User: The target is the pyridoxal-5'-phosphate-dependent protein subunit beta from Enterobacterales.

Target sequence: MINEMMKVPDGATVAAMLRLEQILGRRPGASTGTNFWGMLQVAKRLRAQGQSAALVTLLCDSGERYPDTYYNPQWVAEQIGDIQAWQRELQ

Starting minibinder: SLKLKDFIIVIKENDLLNFDGDDIGFYIADLKYAKEKYGLNRKETMELAVKRAKKISGNKPVYVFESDN

A model of the two together, with the target as the first chain:
Amino acid sequence: MINEMMKVPDGATVAAMLRLEQILGRRPGASTGTNFWGMLQVAKRLRAQGQSAALVTLLCDSGERYPDTYYNPQWVAEQIGDIQAWQRELQ
Amino acid sequence: SLKLKDFIIVIKENDLLNFDGDDIGFYIADLKYAKEKYGLNRKETMELAVKRAKKISGNKPVYVFESDN
Repeated sequence: MINEMMKVPDGATVAAMLRLEQILGRRPGASTGTNFWGMLQVAKRLRAQGQSAALVTLLCDSGERYPDTYYNPQWVAEQIGDIQAWQRELQ
Repeated sequence: SLKLKDFIIVIKENDLLNFDGDDIGFYIADLKYAKEKYGLNRKETMELAVKRAKKISGNKPVYVFESDN
């Protein structure tokens, strides 16, 4: 078992939260978004290396704490800026 | 040990990365659902998710992602 820990920019976290919402049909919390972004970065690295893996994380509390912040597009644009580059990394 | 748990979401690589392969599996354990339905805490939920991932993937390395930073 390998435990991965990474420094994740706020914009990457938001991009991951939005992508995961599309997959799950509900809004994850910021911790889940951070973990998911890290998972996708490791997955891309392992694929480039021709390796296989099982990647595991938790779906934490819902996004109920973030409607005025991370799930508010205007707040994100003002406080974080353009997140499109991170969104493109997630496909 | 424990049976298949409905709180563990398995995502195929193709659904996530638009890539037709199965070398990398994604496992997301729903913490709130696990607590509400089974009384599981965070540690127990992660342990079961890892066990599920190992059972499905066989000998593939298991990577655990927790945000502490």

Expert: All structures and binding outcomes here are computational estimates, and none has been measured.

User: What happens on changing the binder's aspartate 30 to proline, valine 50 to isoleucine and serine 67 to threonine?

Expert: Predicted affinity is about unchanged, so the starting design stays. Pro30 keeps touching target Leu59 but cannot form the salt bridge to Arg26, and loop residue 67 loses its hydrogen bond to target Asn35. Neither polar link seems essential.

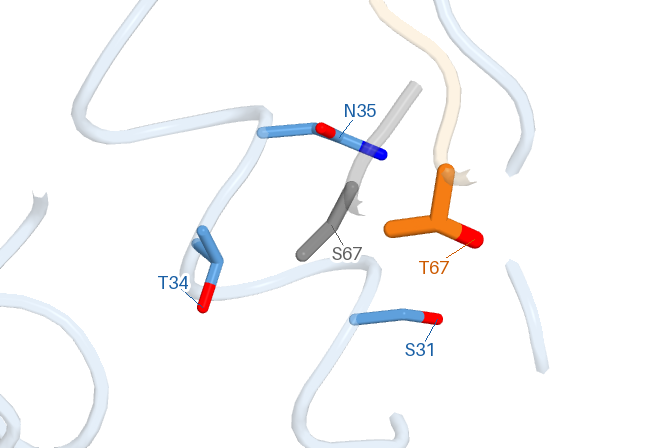
Serine 67 to threonine (old side chain gray, new orange) beside target Ser31, Thr34 and Asn35 (blue). In every panel, a dashed line is a polar contact in that particular model; the discussion ignores those that don't recur across predictions.

User: And phenylalanine 19 to valine with aspartate 30 to isoleucine?

Expert: This scores level with the start and is not kept. The smaller Val19 still meets target Arg47, while the salt bridge to target Arg26 again disappears without evident cost.

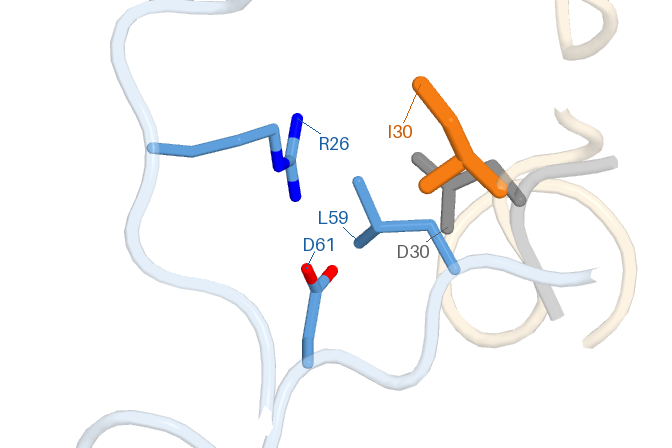
Aspartate 30 to isoleucine near target Arg26 and Leu59.

User: What about isoleucine 11 to lysine and aspartate 23 to glutamate?

Expert: The modelled interface improves, making this the best design so far. In strand 1, Ile11 grazes target Ile23, whereas Lys11 has no lasting partner. In strand 3, Glu23 keeps the backbone bond to target Ala53. Elsewhere, binder Leu2 and Lys3 gain target Lys44 and Glu89, while hydrogen bonds to target Arg19 vanish. The newly engaged N-terminus may explain the gain, but neither replacement is isolated.

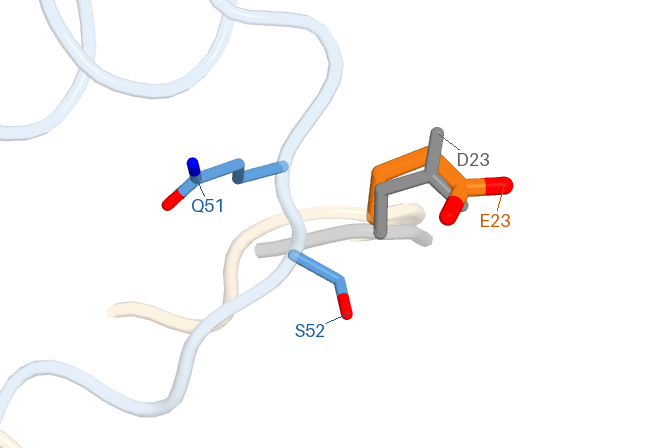
Aspartate 23 to glutamate beside target Gln51 and Ser52.

User: From there, phenylalanine 7 to leucine, isoleucine 8 to methionine and valine 50 to isoleucine?

Expert: Predicted affinity is lower, and the step is dropped. The binder's loop residue Phe7 lies against target Leu40, Ala43, Lys44 and Arg47, a helix that leucine hardly reaches. Losing the ring probably outweighs the closer contacts of Met8 with target Phe36 and Ile50 with target Met1.

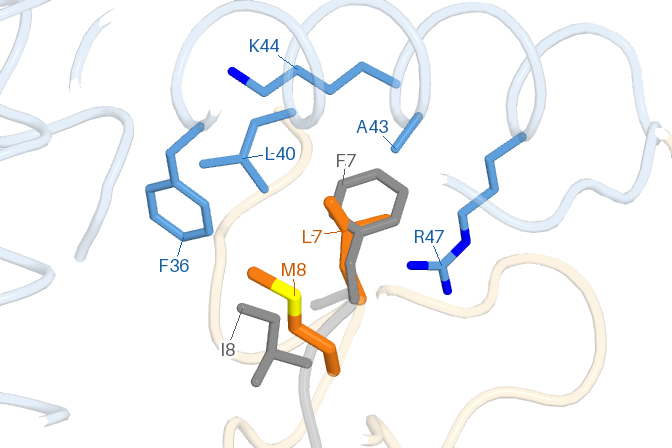
Phenylalanine 7 to leucine and isoleucine 8 to methionine, with target Phe36, Leu40 and Arg47.

User: How do leucine 17 to isoleucine and glutamate 23 to aspartate fare?

Expert: The predicted effect is neutral, so neither is adopted. Ile17 gains contact with target Leu24 and Asp23 a salt bridge with target Arg47, without net benefit.

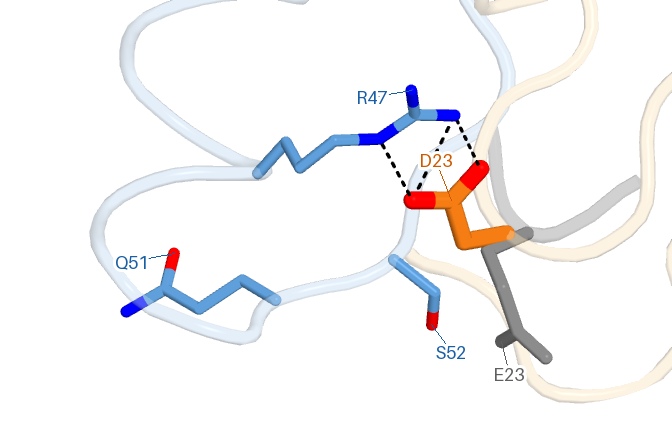
Glutamate 23 to aspartate near target Arg47 and Ser52.

User: Alanine 29 to serine, tyrosine 63 to phenylalanine and aspartate 68 to isoleucine?

Expert: The modelled interface deteriorates, and all are discarded. Without its hydroxyl, residue 63 in strand 4 loses target Ile2 and Glu4. Ser29 keeps the backbone bonds to target Thr57 and Leu59, and residue 68 has no stable contact either way. The contacts single out no cause.

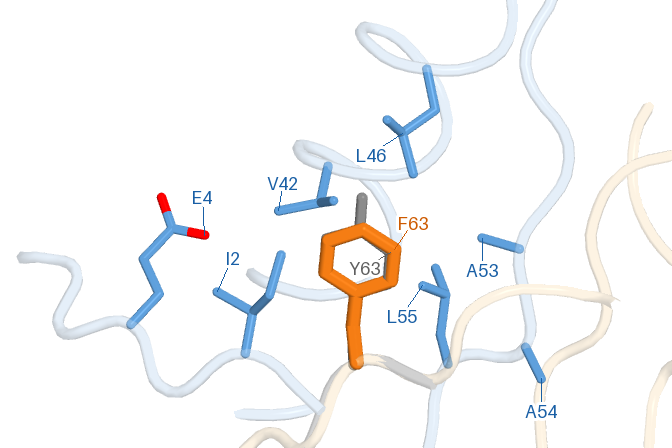
Tyrosine 63 to phenylalanine among target Ile2, Glu4, Leu46 and Leu55.

User: What of asparagine 18 to leucine, glycine 25 to leucine and glutamate 36 to lysine?

Expert: This scores above the best design so far and takes its place. In strand 2, residue 18 shifts from target Leu24 to Phe36, whose ring suits a nonpolar partner. In strand 3, Leu25 retains the backbone bonds to target Ala53 and Leu55 and adds contact with Ala54. Binder Lys36 stays clear of the target. Extra nonpolar burial and a strand less flexible without glycine plausibly help, though the credit belongs to the set.

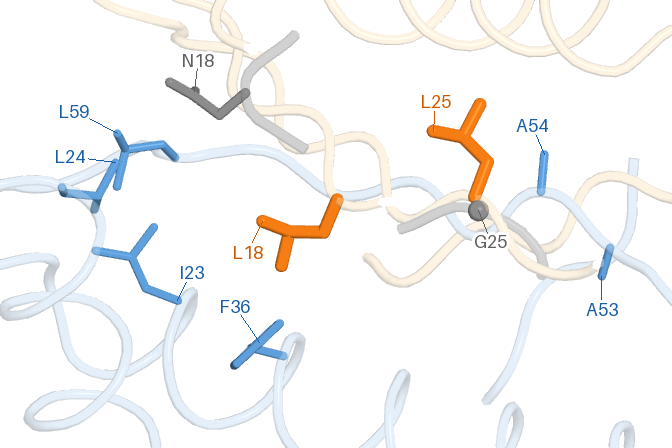
Glycine 25 to leucine and asparagine 18 to leucine, with target Leu24, Phe36 and Ala54.

User: On that design, lysine 5 to glutamine, valine 50 to leucine and tyrosine 63 to phenylalanine?

Expert: Predicted affinity holds steady, and nothing carries forward. Gln5 makes a backbone bond to target Gln91, and helix residue 50 trades target Met1 for Val56. Phe63 loses target Glu4 but keeps Ile2, so removing the hydroxyl appears tolerable here.

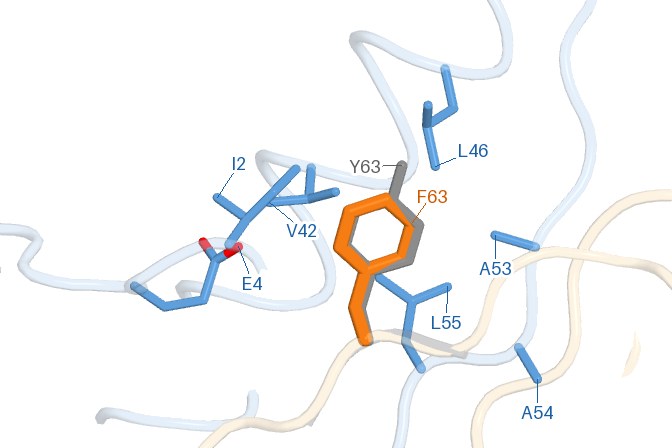
Tyrosine 63 to phenylalanine beside target Ile2, Glu4 and Leu55.

User: Aspartate 20 to leucine, glutamate 23 to aspartate and valine 64 to isoleucine?

Expert: The step scores about the same and is set aside. Both salt bridges to target Arg47 go, as do residue 64's backbone bonds to target Ile2 and Glu4. These links may be dispensable, or offset by gains such as binder Phe26 reaching target Phe36.

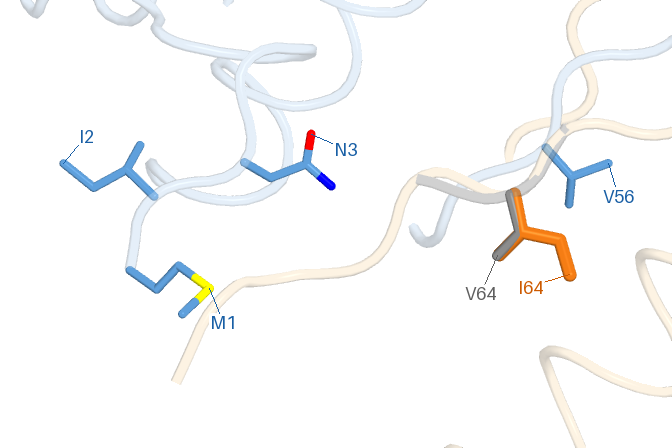
Valine 64 to isoleucine near target Met1, Ile2 and Val56.

User: And isoleucine 28 to valine, lysine 32 to asparagine and glutamate 66 to arginine?

Expert: The modelled interface is comparable, so the best design so far stands. The shorter Val28 loses target Phe36 but holds Thr57 and Leu59. Binder positions 32 and 66 only skim the target before and after.

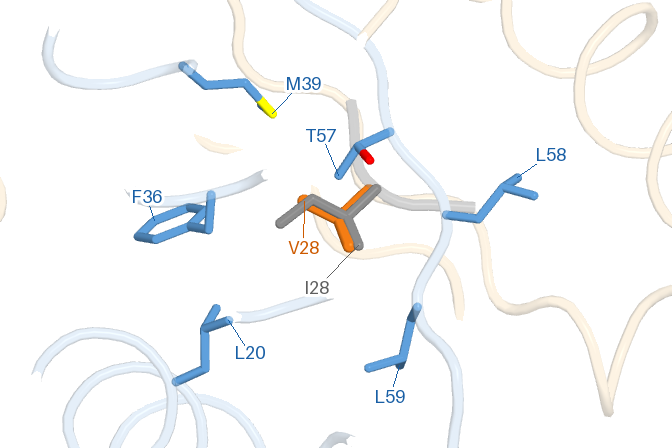
Isoleucine 28 to valine among target Phe36, Thr57 and Leu59.

User: What follows from isoleucine 9 to phenylalanine, aspartate 20 to glutamine and phenylalanine 26 to glutamine?

Expert: Predicted affinity is far lower, and the step is rejected. Phe26, in strand 3, rests against target Met39, Leu40, Ala43 and Leu55, whereas glutamine retains only Met39 and Leu55. A polar amide in this hydrophobic patch is the likeliest problem, since Phe9 still meets target Ile23 and losing residue 20's salt bridge is tolerated with leucine.

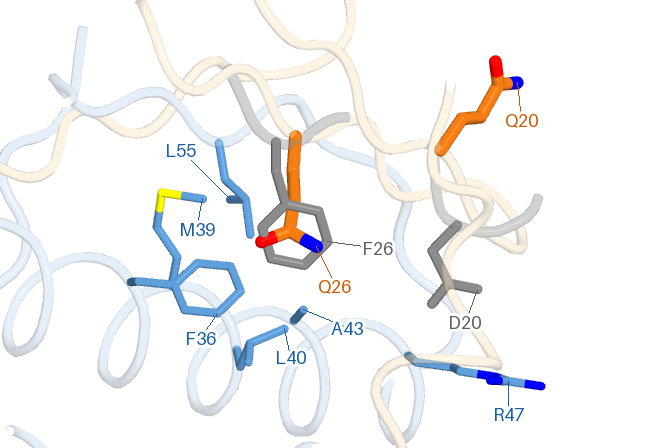
Phenylalanine 26 to glutamine and aspartate 20 to glutamine, with target Met39, Arg47 and Leu55.

User: Leucine 4 to isoleucine, phenylalanine 26 to threonine and alanine 29 to aspartate?

Expert: The predicted effect is strongly negative, so none is kept. Little Thr26 reaches only target Met39. Loop residue 4 keeps target Leu40 and gains Leu90, but loses Arg19, Phe36 and its backbone bond to Gln91. Asp29 preserves the strand pairing while adding a charge. Any of these could contribute.

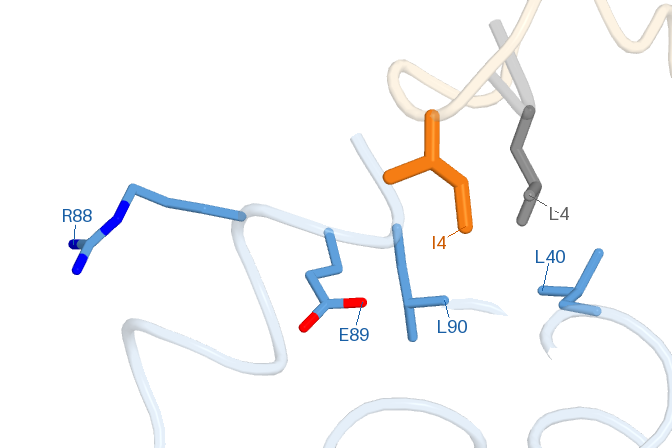
Leucine 4 to isoleucine near target Leu40 and Leu90, with the old binder overlaid on the new pose.

User: How about glycine 21 to glutamate, tyrosine 63 to leucine and glutamate 66 to glutamine?

Expert: This roughly ties with the best design so far, which stays. Leu63 gives up several contacts but keeps target Leu55 and the backbone bonds to Ala54 and Val56, suggesting that the ring is optional. Binder positions 21 and 66 remain peripheral.

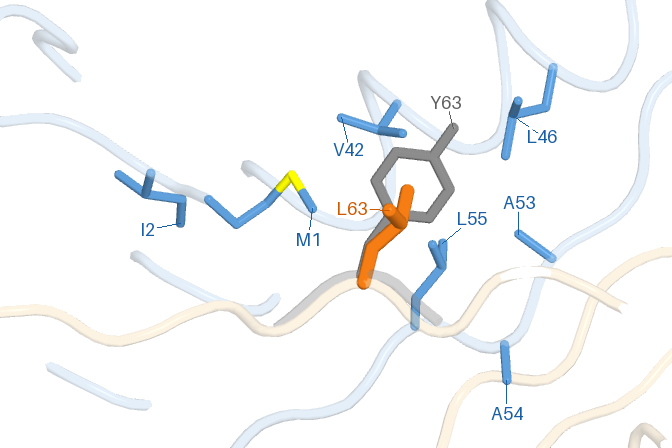
Tyrosine 63 to leucine among target Ile2, Leu46 and Leu55.

User: Lysine 32 to asparagine with glutamate 66 to asparagine?

Expert: There is no clear predicted effect, and neither is retained. Both positions merely brush the target, near Leu59 and Asn35 respectively, which may be why their charges matter little.

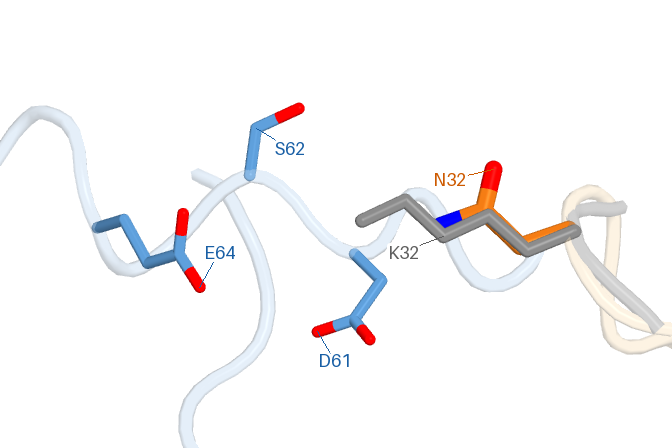
Lysine 32 to asparagine near target Asp61 and Glu64.

User: And glutamate 23 to methionine with lysine 60 to isoleucine?

Expert: Predicted affinity is similar, so the design stays as it is. Met23 exchanges the salt bridge with target Arg47 for contact with Gly50 and Gln51, keeping its backbone bond. Ile60 sits against target Ser52 and Ala53 just as lysine does.

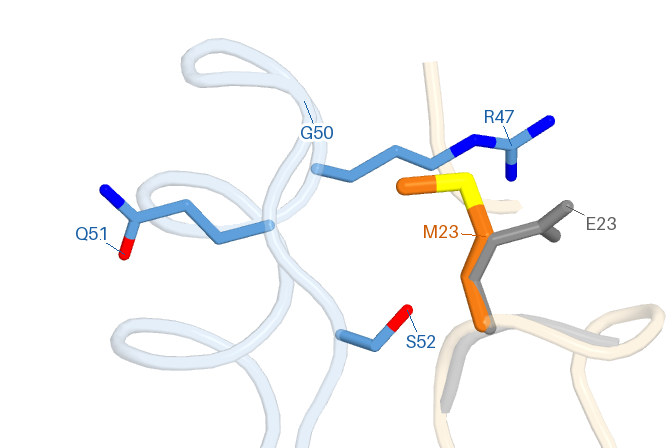
Glutamate 23 to methionine beside target Arg47, Gly50 and Gln51.

User: What about phenylalanine 26 to leucine, lysine 60 to valine and phenylalanine 65 to lysine?

Expert: The modelled interface deteriorates sharply, and the step is discarded. In strand 4, Phe65 nestles among target Glu4, Asn35, Gly38, Met39, Val42 and Leu55. Lysine keeps the hydrogen bonds but, of those neighbours, only Met39, and its charge probably suits this largely nonpolar pocket poorly. Leu26 may share the blame, gaining target Phe36 but losing Leu40 and Ala43. Residue 60's contacts are unchanged.

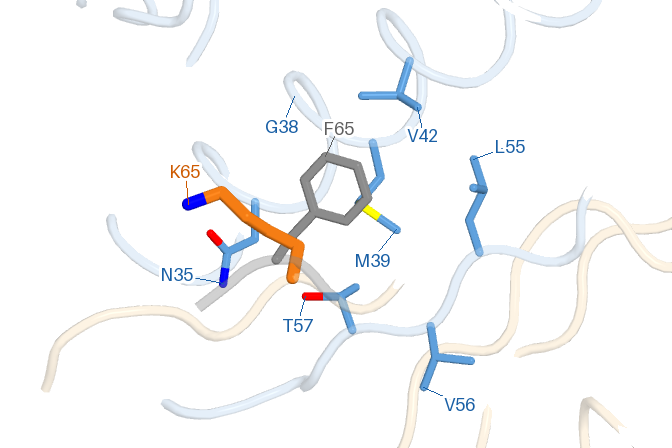
Phenylalanine 65 to lysine among target Gly38, Met39, Val42 and Leu55.

User: Glutamate 23 to arginine and leucine 25 to methionine?

Expert: They score on a par with the best design so far and are left out. Arg23 loses the salt bridge to target Arg47 but hydrogen-bonds to the Gly50 backbone, and Met25 loses target Ala54. Both keep their backbone pairing, which seems to matter more.

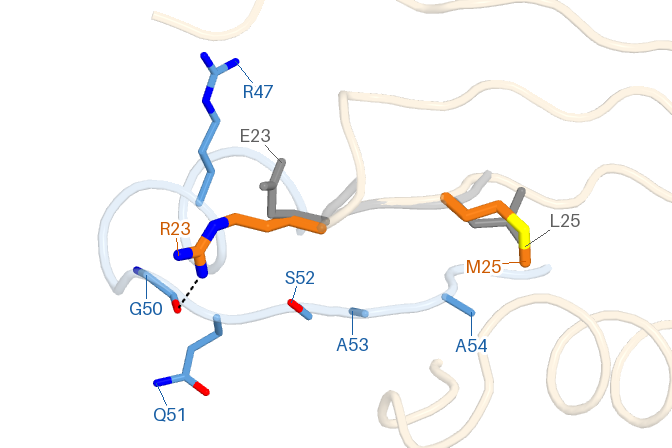
Glutamate 23 to arginine and leucine 25 to methionine, with target Arg47, Gly50 and Ala54.

User: What do leucine 4 to valine and alanine 53 to proline do?

Expert: They score far below the best design so far and are dropped. Val4 keeps target Arg19, Phe36 and Leu40 but loses the backbone bond to Gln91. Binder Pro53 touches target Ala54, yet lies in helix 2, where proline cannot donate a backbone hydrogen bond. Helix strain is a plausible cause, though not isolated.

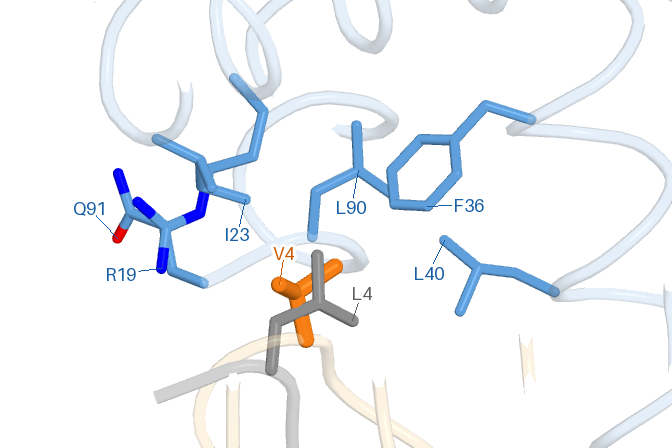
Leucine 4 to valine near target Arg19, Phe36, Leu40 and Gln91.

User: And isoleucine 24 to methionine with glutamate 66 to serine?

Expert: Predicted affinity hardly moves, so neither is adopted. The longer Met24 adds target Ala43, Arg47 and Ala53 but loses Leu55, apparently an even trade. Ser66 only grazes target Asn35.

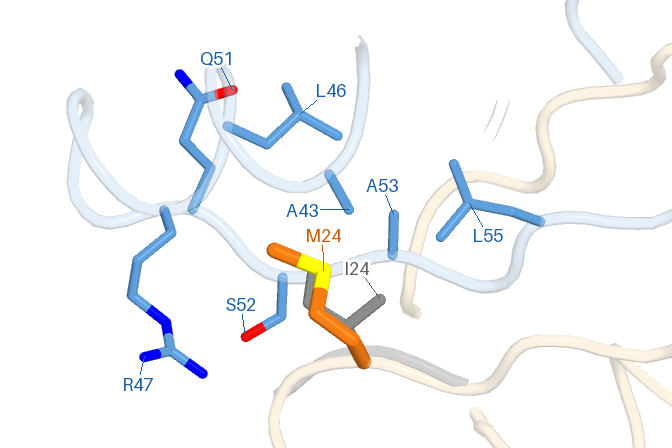
Isoleucine 24 to methionine among target Ala43, Leu46, Arg47 and Leu55.

User: Which design is best overall, and what does this target want?

Expert: The best combines isoleucine 11 to lysine, aspartate 23 to glutamate, asparagine 18 to leucine, glycine 25 to leucine and glutamate 36 to lysine. It scores far above the start, with a confidently predicted interface.

Final sequence: SLKLKDFIIVKKENDLLLFDGDEILFYIADLKYAKKKYGLNRKETMELAVKRAKKISGNKPVYVFESDN

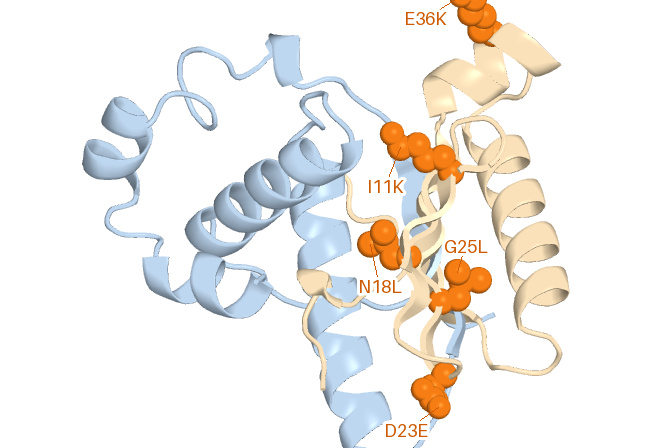
The final complex, with the target pale blue, the binder pale orange and side chains differing from the start as orange spheres.

The predictions favor backbone pairing on both sides of target Ala53 to Leu59, through binder residues 23 to 31 and 61 to 65. They also favor large nonpolar rings at binder positions 26 and 65, against target Met39 and Leu55, and leucine at 4 and phenylalanine at 7, beside target Leu40. Leucines at binder positions 18 and 25 accompany a predicted gain, covering target Phe36 and Ala54. Each preference is inferred from combined replacements.

Binder positions 23, 30, 32 and 66 accept varied side chains, and salt bridges to target Arg26 and Arg47 appear optional. The predictions argue against smaller or polar residues at binder position 26, a charge at 65, beta-branched residues at 4 and proline in helix 2.